Binder design against biotin--[acetyl-CoA-carboxylase] ligase

The target is biotin--[acetyl-CoA-carboxylase] ligase from Enterobacterales.

Target sequence: MIAGSLSFYLCVMQLIKLKSVDSTNTEARRRVHSSGRMNFAVSAEMQTAGRGRFNRVWQTPEGNIAVTLVVPRPEQRQDIASLSLVAGLAIHDALSLYISNADIRIKWPNDILVNGAKISGTLIEADSKALYIGIGINRVAAPADVPYATATLEQFSKNSADQILDMLIARWQDYFELWSGMGFAALKNAYETRMYGLNTQLTISLDAEKSLTHTGVCRGIDEHGNILLEGGNKGVQPYSYGDILVLD

Starting minibinder: MTVEEIFQEALDMIYFIRDNNIEYTAMRAIKAQSKLREIKKVMIENGDFDEEEYESYKKEIYGLLKKLKNR

This is the structural model for those sequences.
């Protein structure tokens, strides 16, 4: 009764667990378009065609976490892009339970770094029906052939994929509901507390080739989720998208 | 507990923060917000869930939390 109750459909995000898919974002989209159901999550033990930002490949070897959170497309929101920061908060909270004696940060907008090494990334895709928030976590393995440092959760503690997923979904629901009711402004200070590079010089890249960049001192995040960089004579400028370049 | 009693608990949490000049944080807001889930659950269990009534509880709680944040 509990799993099938009206309370379940209105209050709790259902998690659908799969062994293998092309990508959890693609599978989630297929389910939305075939059933019309929203407010669920799809996880996979393995992805054969995982995607990252800028058309990069996201590798999901067996034992890692790949999950997509599906929410209805919010109507007429100017701050919809800030949902990637909300995802970053949820991931940071979930992973922090398994990481001690290390610096864990959110690299704007939603990557998680442990001592400067990437352990998680997020890709949000959308259509007319829903947002698909795809999250990859390096639980047991991390890619070796990428131009940035990587980390795994197993380096820091024994852990359970199911427990991490449960905590992630719970934190996502809390933060997403607060975002829905009050906007990103309600989360700004929590995000900045966890932010990589606050009050240091950062460079963001707007493209995969790193041919369009902006450099400045990071002054935080505005109420819309834009990163604030202060450089030269322009003062503080907001940027709505990009990839922070982490230098080894 | 009744819907009204749960709603009053949310108000009491927010007013305590306001009246004691305690700092707004997202975690404190989430604790007050959790009462909305309890309210919805009770409304459904009583067989009298009304979306318009539930939305009115949401509006009031988030309205108060916004005022608290913007003090």
């Amino acid at each position: 009764m509990i799993a099938g109750s009206l309370s379940f459909y209105l209050c709790v995000m259902q998690l659908i667990k799969l062994k293998s898919v092309d990508s959890t974002n693609t599978e989630a989209r297929r389910r939305v378009h075939s059933s019309g159901r929203m407010n669920f999550a799809v996880s996979a033990e393995m992805q054969t065609a995982g995607r990252g930002r800028f058309n990069r490949v996201w590798q999901t070897p067996e034992g890692n976490i790949a999950v997509t959170l599906v929410v209805p497309r919010p109507e007429q929101r100017q701050d919809i892009a800030s949902l990637s920061l909300v995802a970053g908060l949820a991931i940071h909270d979930a992973l922090s339970l398994y990481i001690s004696n290390a610096d864990i940060r959110i690299k704007w907008p939603n990557d998680i770094l442990v001592n400067g090494a990437k352990i998680s990334g997020t890709l949000i895709e959308a259509d007319s029906k829903a947002l698909y928030i795809g999250i990859g976590i390096n639980r047991v393995a991390a890619p070796a052939d990428v131009p940035y440092a990587t980390a795994t959760l197993e380096q820091f503690s024994k852990n359970s994929a199911d427990q991490i997923l449960d905590m992630l979904i719970a934190r996502w629901q809390d933060y997403f509901e607060l975002w829905s009711g009050m906007g990103f402004a309600a989360l700004k200070n929590a995000y900045e507390t966890r932010m990589y590079g606050l009050n240091t010089q950062l460079t963001i890249s707007l493209d995969a080739e790193k041919s369009l960049t902006h450099t400045g001192v990071c002054r935080g995040i505005d109420e819309h989720g834009n990163i604030l960089l202060e450089g030269g004579n322009k003062g503080v400028q907001p940027y709505s998208y990009g990839d922070i370049l982490v230098l080894d | 507990m009744t819907v009204e009693e749960i709603f009053q608990e949310a108000l009491d949490m927010i007013y305590f923060i306001r009246d004691n000049n305690i700092e707004y944080t997202a975690m404190r807001a989430i604790k007050a917000q959790s009462k909305l889930r309890e309210i919805k659950k009770v409304m459904i269990e009583n067989g009298d869930f009304d979306e318009e009534e539930y939305e009115s509880y949401k509006k009031e709680i988030y309205g108060l939390l916004k005022k608290l944040k913007n003090r």

All structures here are computed models, and the binding outcomes are predictions drawn from them rather than measurements.

The first variant makes A26V and K40E in the binder's second helix. A26 grazes target L178, A186, L187 and A190, while K40 rests against target C11. The pair is expected to weaken binding greatly, so the starting design remains the current lead. The variant has no reliably modeled placement on the target. A branched valine might crowd the interface, or the charge reversal might be unfavorable, but their effects cannot be separated.

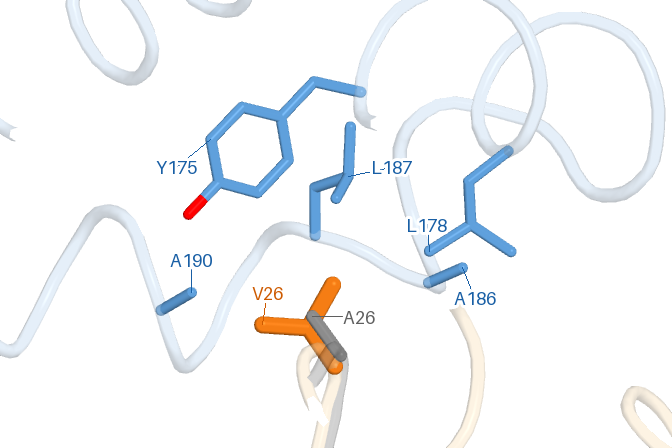
A26V, overlaid on the earlier design's pose, with the old side chain gray, the new one orange and target Y175, L178, A186, L187 and A190 blue. Here and below, any dashes link polar atoms that lie close in one sampled model; only those that persist from model to model count as bonds in the text.

Y24F and K69H come next. The binder's loop residue Y24 touches target M182 and A186 and hydrogen-bonds to the A186 backbone; K69, in the third helix, lies against target A185 and A186. The predicted outcome is tighter binding, and this variant becomes the current lead. F24 keeps the nonpolar contacts without the hydrogen bond, while H69 keeps its neighbors and adds a hydrogen bond to the target's A185 backbone. Phenylalanine may suit this nonpolar patch and histidine may anchor the helix end, though neither is tested alone.

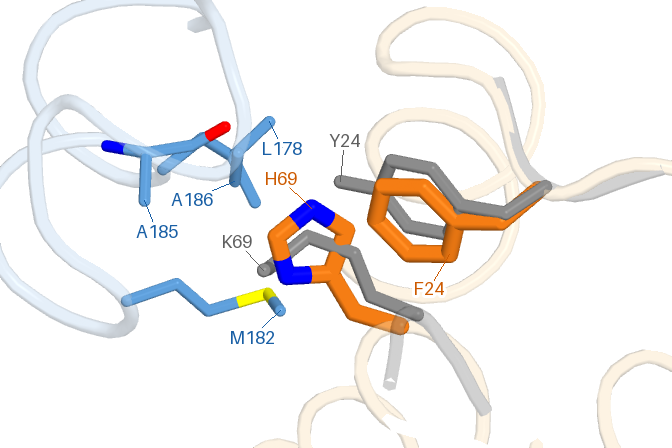
Y24F and K69H with target L178, M182, A185 and A186.

I30V and R37Q both alter the second helix. I30 sits against target D174, Y175 and L178, and R37 forms salt bridges with target D174 and E177. The computed binding outlook is strongly negative, and both are dropped. No dependable bound arrangement emerges. Valine offers less nonpolar surface and glutamine has no charge to pair with the acids, so either could be responsible.

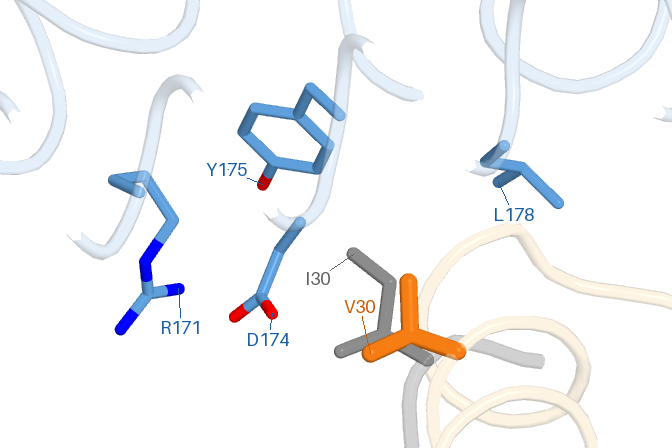
I30V with target R171, D174, Y175 and L178.

A26E and K41E put glutamates on the same helix. A26 only brushes the target around A190, and K41 has no stable partner at this stage. The prediction is that binding stays about the same, so the lead stands. E26 now makes firmer contact with target A190, apparently for little gain, and E41 remains unengaged.

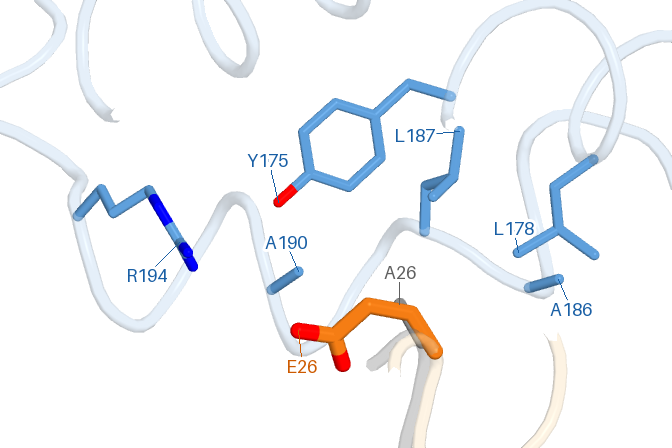
A26E with target Y175, L178, A186, L187, A190 and R194.

M27E replaces a second-helix methionine that leans on target R171. This variant is modeled to bind better and becomes the current lead, carrying Y24F and K69H with it. E27 forms a salt bridge with target R171 and a hydrogen bond with target Y175. These gains probably outweigh any repulsion from the target's nearby D93.

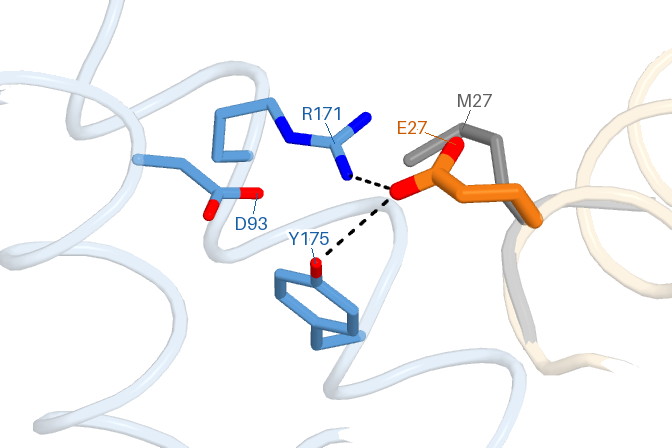
M27E with target D93, R171 and Y175.

I44M changes a residue late in the second helix that touches target Y9. It is expected to leave binding much as it is and is not kept. M44 meets target L10 instead, plausibly trading one hydrophobic contact for a similar one.

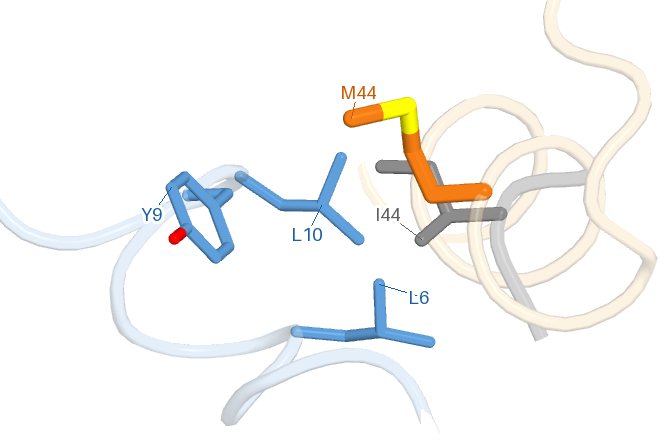
I44M with target L6, Y9 and L10.

Q33K and Y62Q span the second and third helices. Q33 hydrogen-bonds to the backbone of target D174 and L178 and lies against E177 and L178. Y62 hydrogen-bonds to the target's E177 backbone and covers G181 and M182. The predicted outcome is far looser binding than the current lead, which stays. K33 still touches target E177 and L178, Q62 hardly reaches target G181, and neither retains its hydrogen bonds. Binder E27 also loses its bond to target Y175. A new bond from binder K66 to the target's G181 backbone seems too little to compensate.

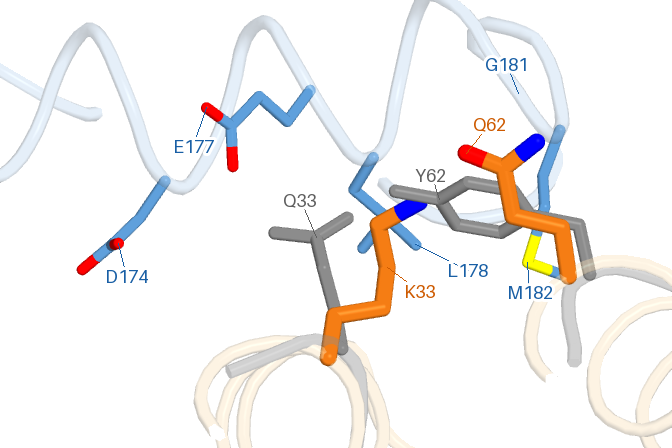
Q33K and Y62Q with target D174, E177, L178, G181 and M182.

Q33H changes only the glutamine that bonds to the backbone of target D174 and L178. The modeled outlook is sharply negative, and the lead keeps Q33. H33 touches just target E177, with no backbone bonds. Binder E27 leaves target R171 and Y175 for a salt bridge with R194, binder Y62 loses target M182, and binder K40 settles against target C11. The ring probably cannot reproduce the amide's bonding geometry, which may unsettle the neighboring contacts.

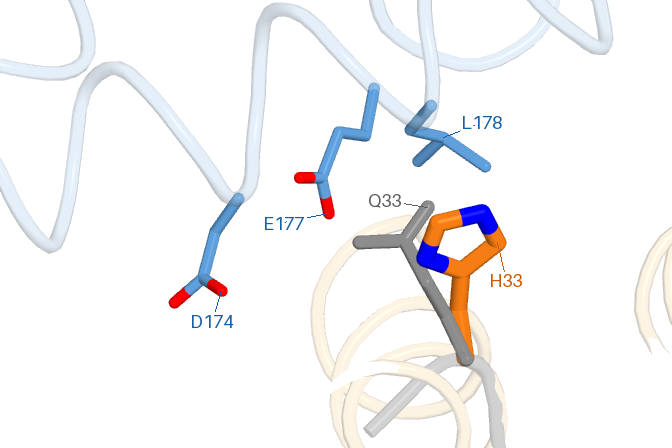
Q33H with target D174, E177 and L178.

L65I and K66L alter third-helix neighbors that both lie against target M182. The prediction is that they weaken binding severely, and neither is retained. The complex is too uncertain to read contacts from. Isoleucine's early branch may fit poorly, or leucine may be a poor substitute for lysine's long, flexible chain.

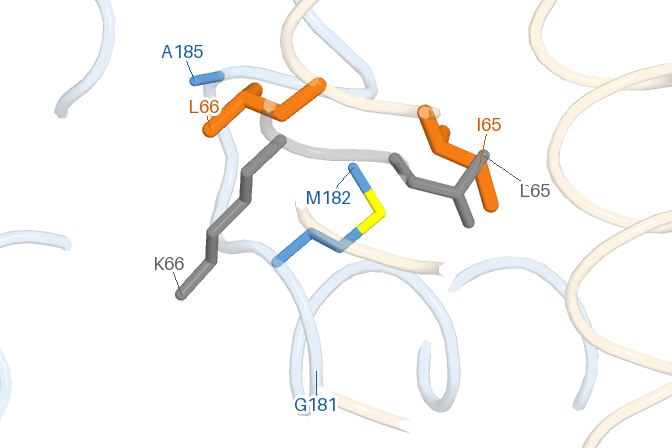
L65I and K66L with target G181, M182 and A185.

E45D shortens a second-helix acid that has no lasting contact with the target. This variant is predicted to bind about as well as the current lead and is not adopted. D45 is equally unengaged, which likely explains the result.

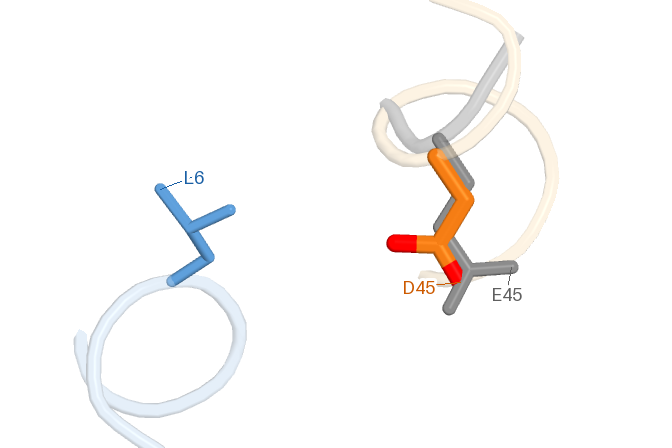
E45D with target L6.

E27R comes paired with L65I. E27 bonds with target R171 and Y175 near D93, and L65 touches target M182. The pair is expected to weaken binding greatly, leaving the lead unchanged. No trustworthy placement is found. Arginine would forfeit the salt bridge and could repel target R171, but L65I also appears in the earlier unfavorable pair, so charge reversal cannot take the blame alone.

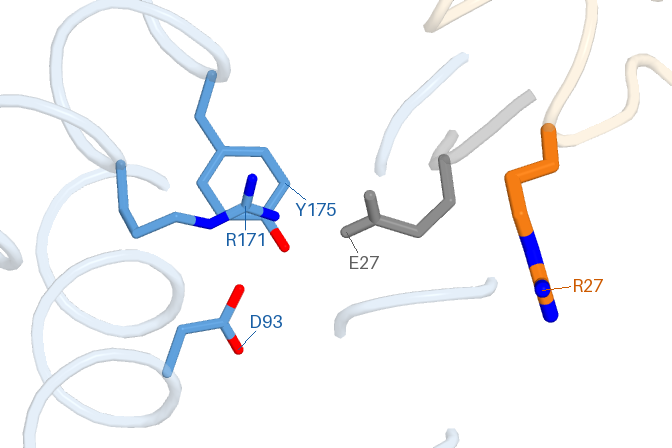
E27R, overlaid on the earlier design's pose, with target D93, R171 and Y175.

E45F puts an aromatic ring where the binder's glutamate has no regular target partner. The computed outcome is on par with the current lead, so E45 stays. F45 finds no steady partner either, suggesting that hydrophobic bulk adds little here.

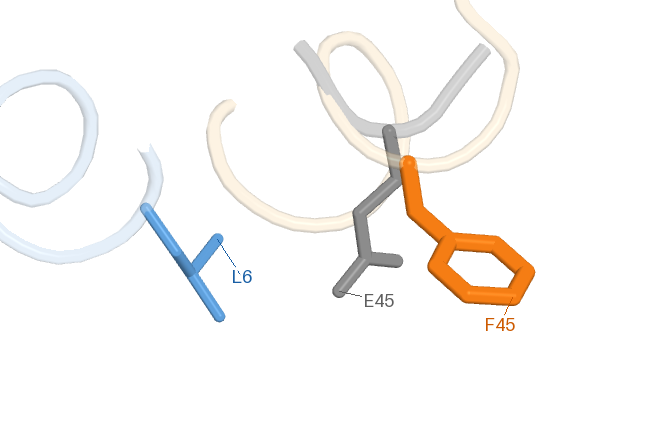
E45F with target L6.

I30L moves the branch point of the side chain that meets target D174, Y175 and L178. The predicted binding outlook is negative, and I30 is kept. L30 touches the same residues, and binder K40 even gains contact with target L10 and a hydrogen bond to the Y9 backbone. The contacts do not explain the loss; isoleucine's shape may simply fit better.

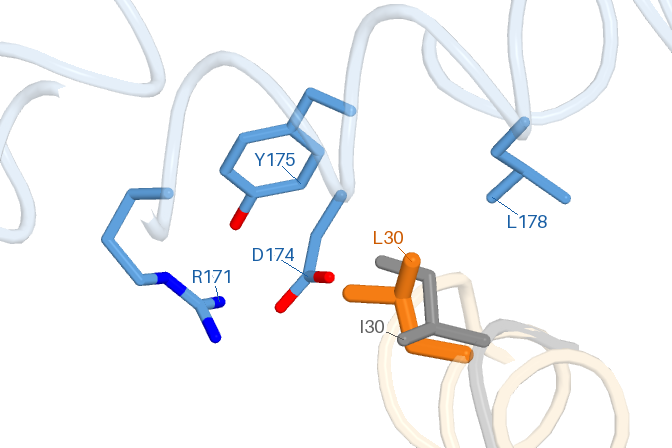
I30L with target R171, D174, Y175 and L178.

K41R swaps a second-helix lysine that, in the current lead, touches target L10. The prediction is essentially unchanged binding, and the mutation is left out. R41 touches target C11 instead, apparently an even exchange.

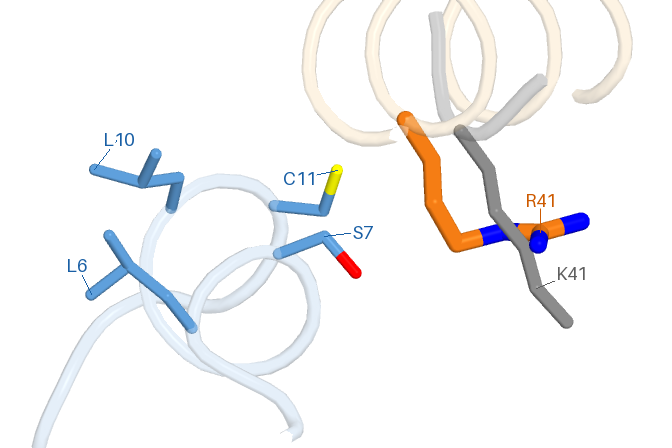
K41R with target L6, S7, L10 and C11.

K41R is then combined with I61V. K41 meets target L10, while I61, in the third helix, has no persistent target contact. This variant is modeled to bind about the same, and the lead holds. R41 again shifts to target C11 and V61 stays out of the interface, so trimming it seems tolerated.

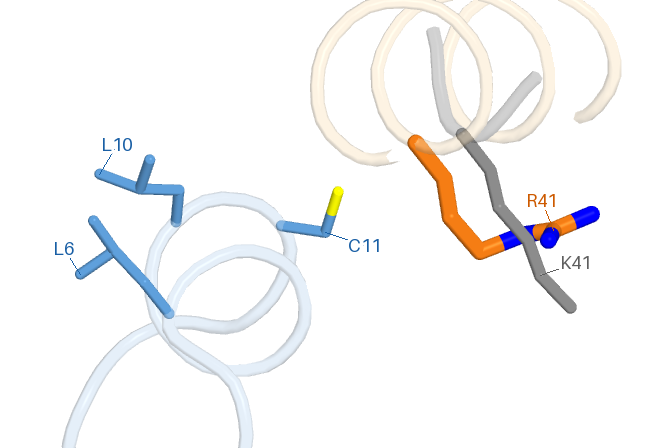
K41R with target L6, L10 and C11.

K40Q removes the charge from a second-helix residue that now only skims target Y9 and C11. It is expected to leave binding about level and is not carried forward. Q40 hydrogen-bonds to the target's Y9 backbone and touches L10. Binder K66 gains a bond to the target's G181 backbone, while binder E27 loses its bond to target Y175, so the changes may cancel.

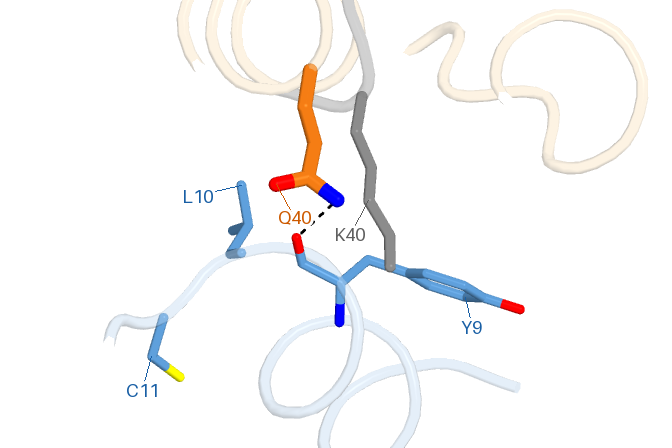
K40Q with target Y9, L10 and C11.

Q33N keeps the amide that bonds to the backbone of target D174 and L178, on a side chain one carbon shorter. The predicted outcome is looser binding, and the lead is retained. N33 loses those bonds and scarcely reaches target E177 and L178. Binder E27 parts from target D93 and loses its Y175 bond, and binder Y62 loses target M182, although binder R37 gains close contact with target E177. Alongside the lysine and histidine variants, this suggests that both the amide and its reach matter.

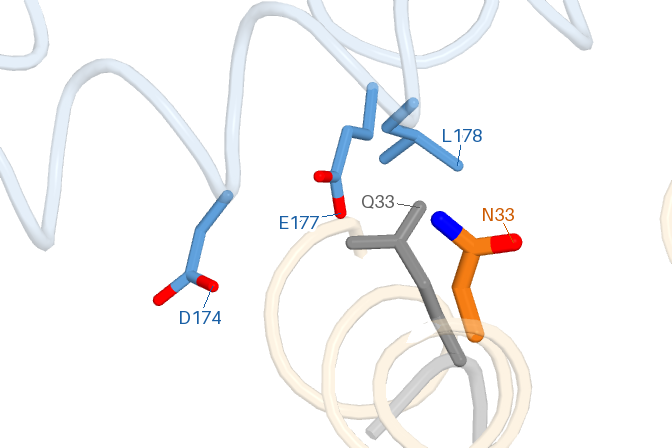
Q33N with target D174, E177 and L178.

The best design overall carries Y24F, M27E and K69H. It is predicted to bind far better than the starting design, and its interface is modeled with confidence.

Final sequence: MTVEEIFQEALDMIYFIRDNNIEFTAERAIKAQSKLREIKKVMIENGDFDEEEYESYKKEIYGLLKKLHNR

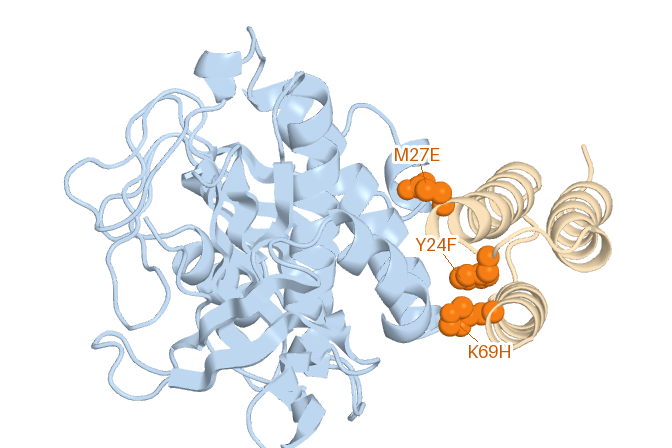
The final complex, with the target pale blue, the binder pale orange and the side chains changed by Y24F, M27E and K69H as orange spheres.

The predictions favor a binder that holds the target's helical surface from R171 to A186. On the binder's second helix, single mutations support glutamate at 27 for target R171 and Y175, isoleucine at 30 against target Y175 and L178, and glutamine at 33 to reach the target's D174 and L178 backbone. The remaining preferences rest on paired mutations and are less certain. They point to a positive charge at binder position 37 facing target D174 and E177, and tyrosine at 62 for the target's E177 backbone. They also favor binder F24, L65 and K66 around target M182, with histidine at 69 bonding to the target's A185 backbone.

The predictions argue against shortening or replacing the amide at binder position 33 and reshaping I30. They also call for caution with L65I, E27R and the combination of A26V with K40E. K40Q and the mutations tried at binder positions 41, 44, 45 and 61 bring no expected gain, so new contacts around target Y9 to C11 appear to matter less than preserving the central hydrogen bonds, charge pairs and nonpolar fit.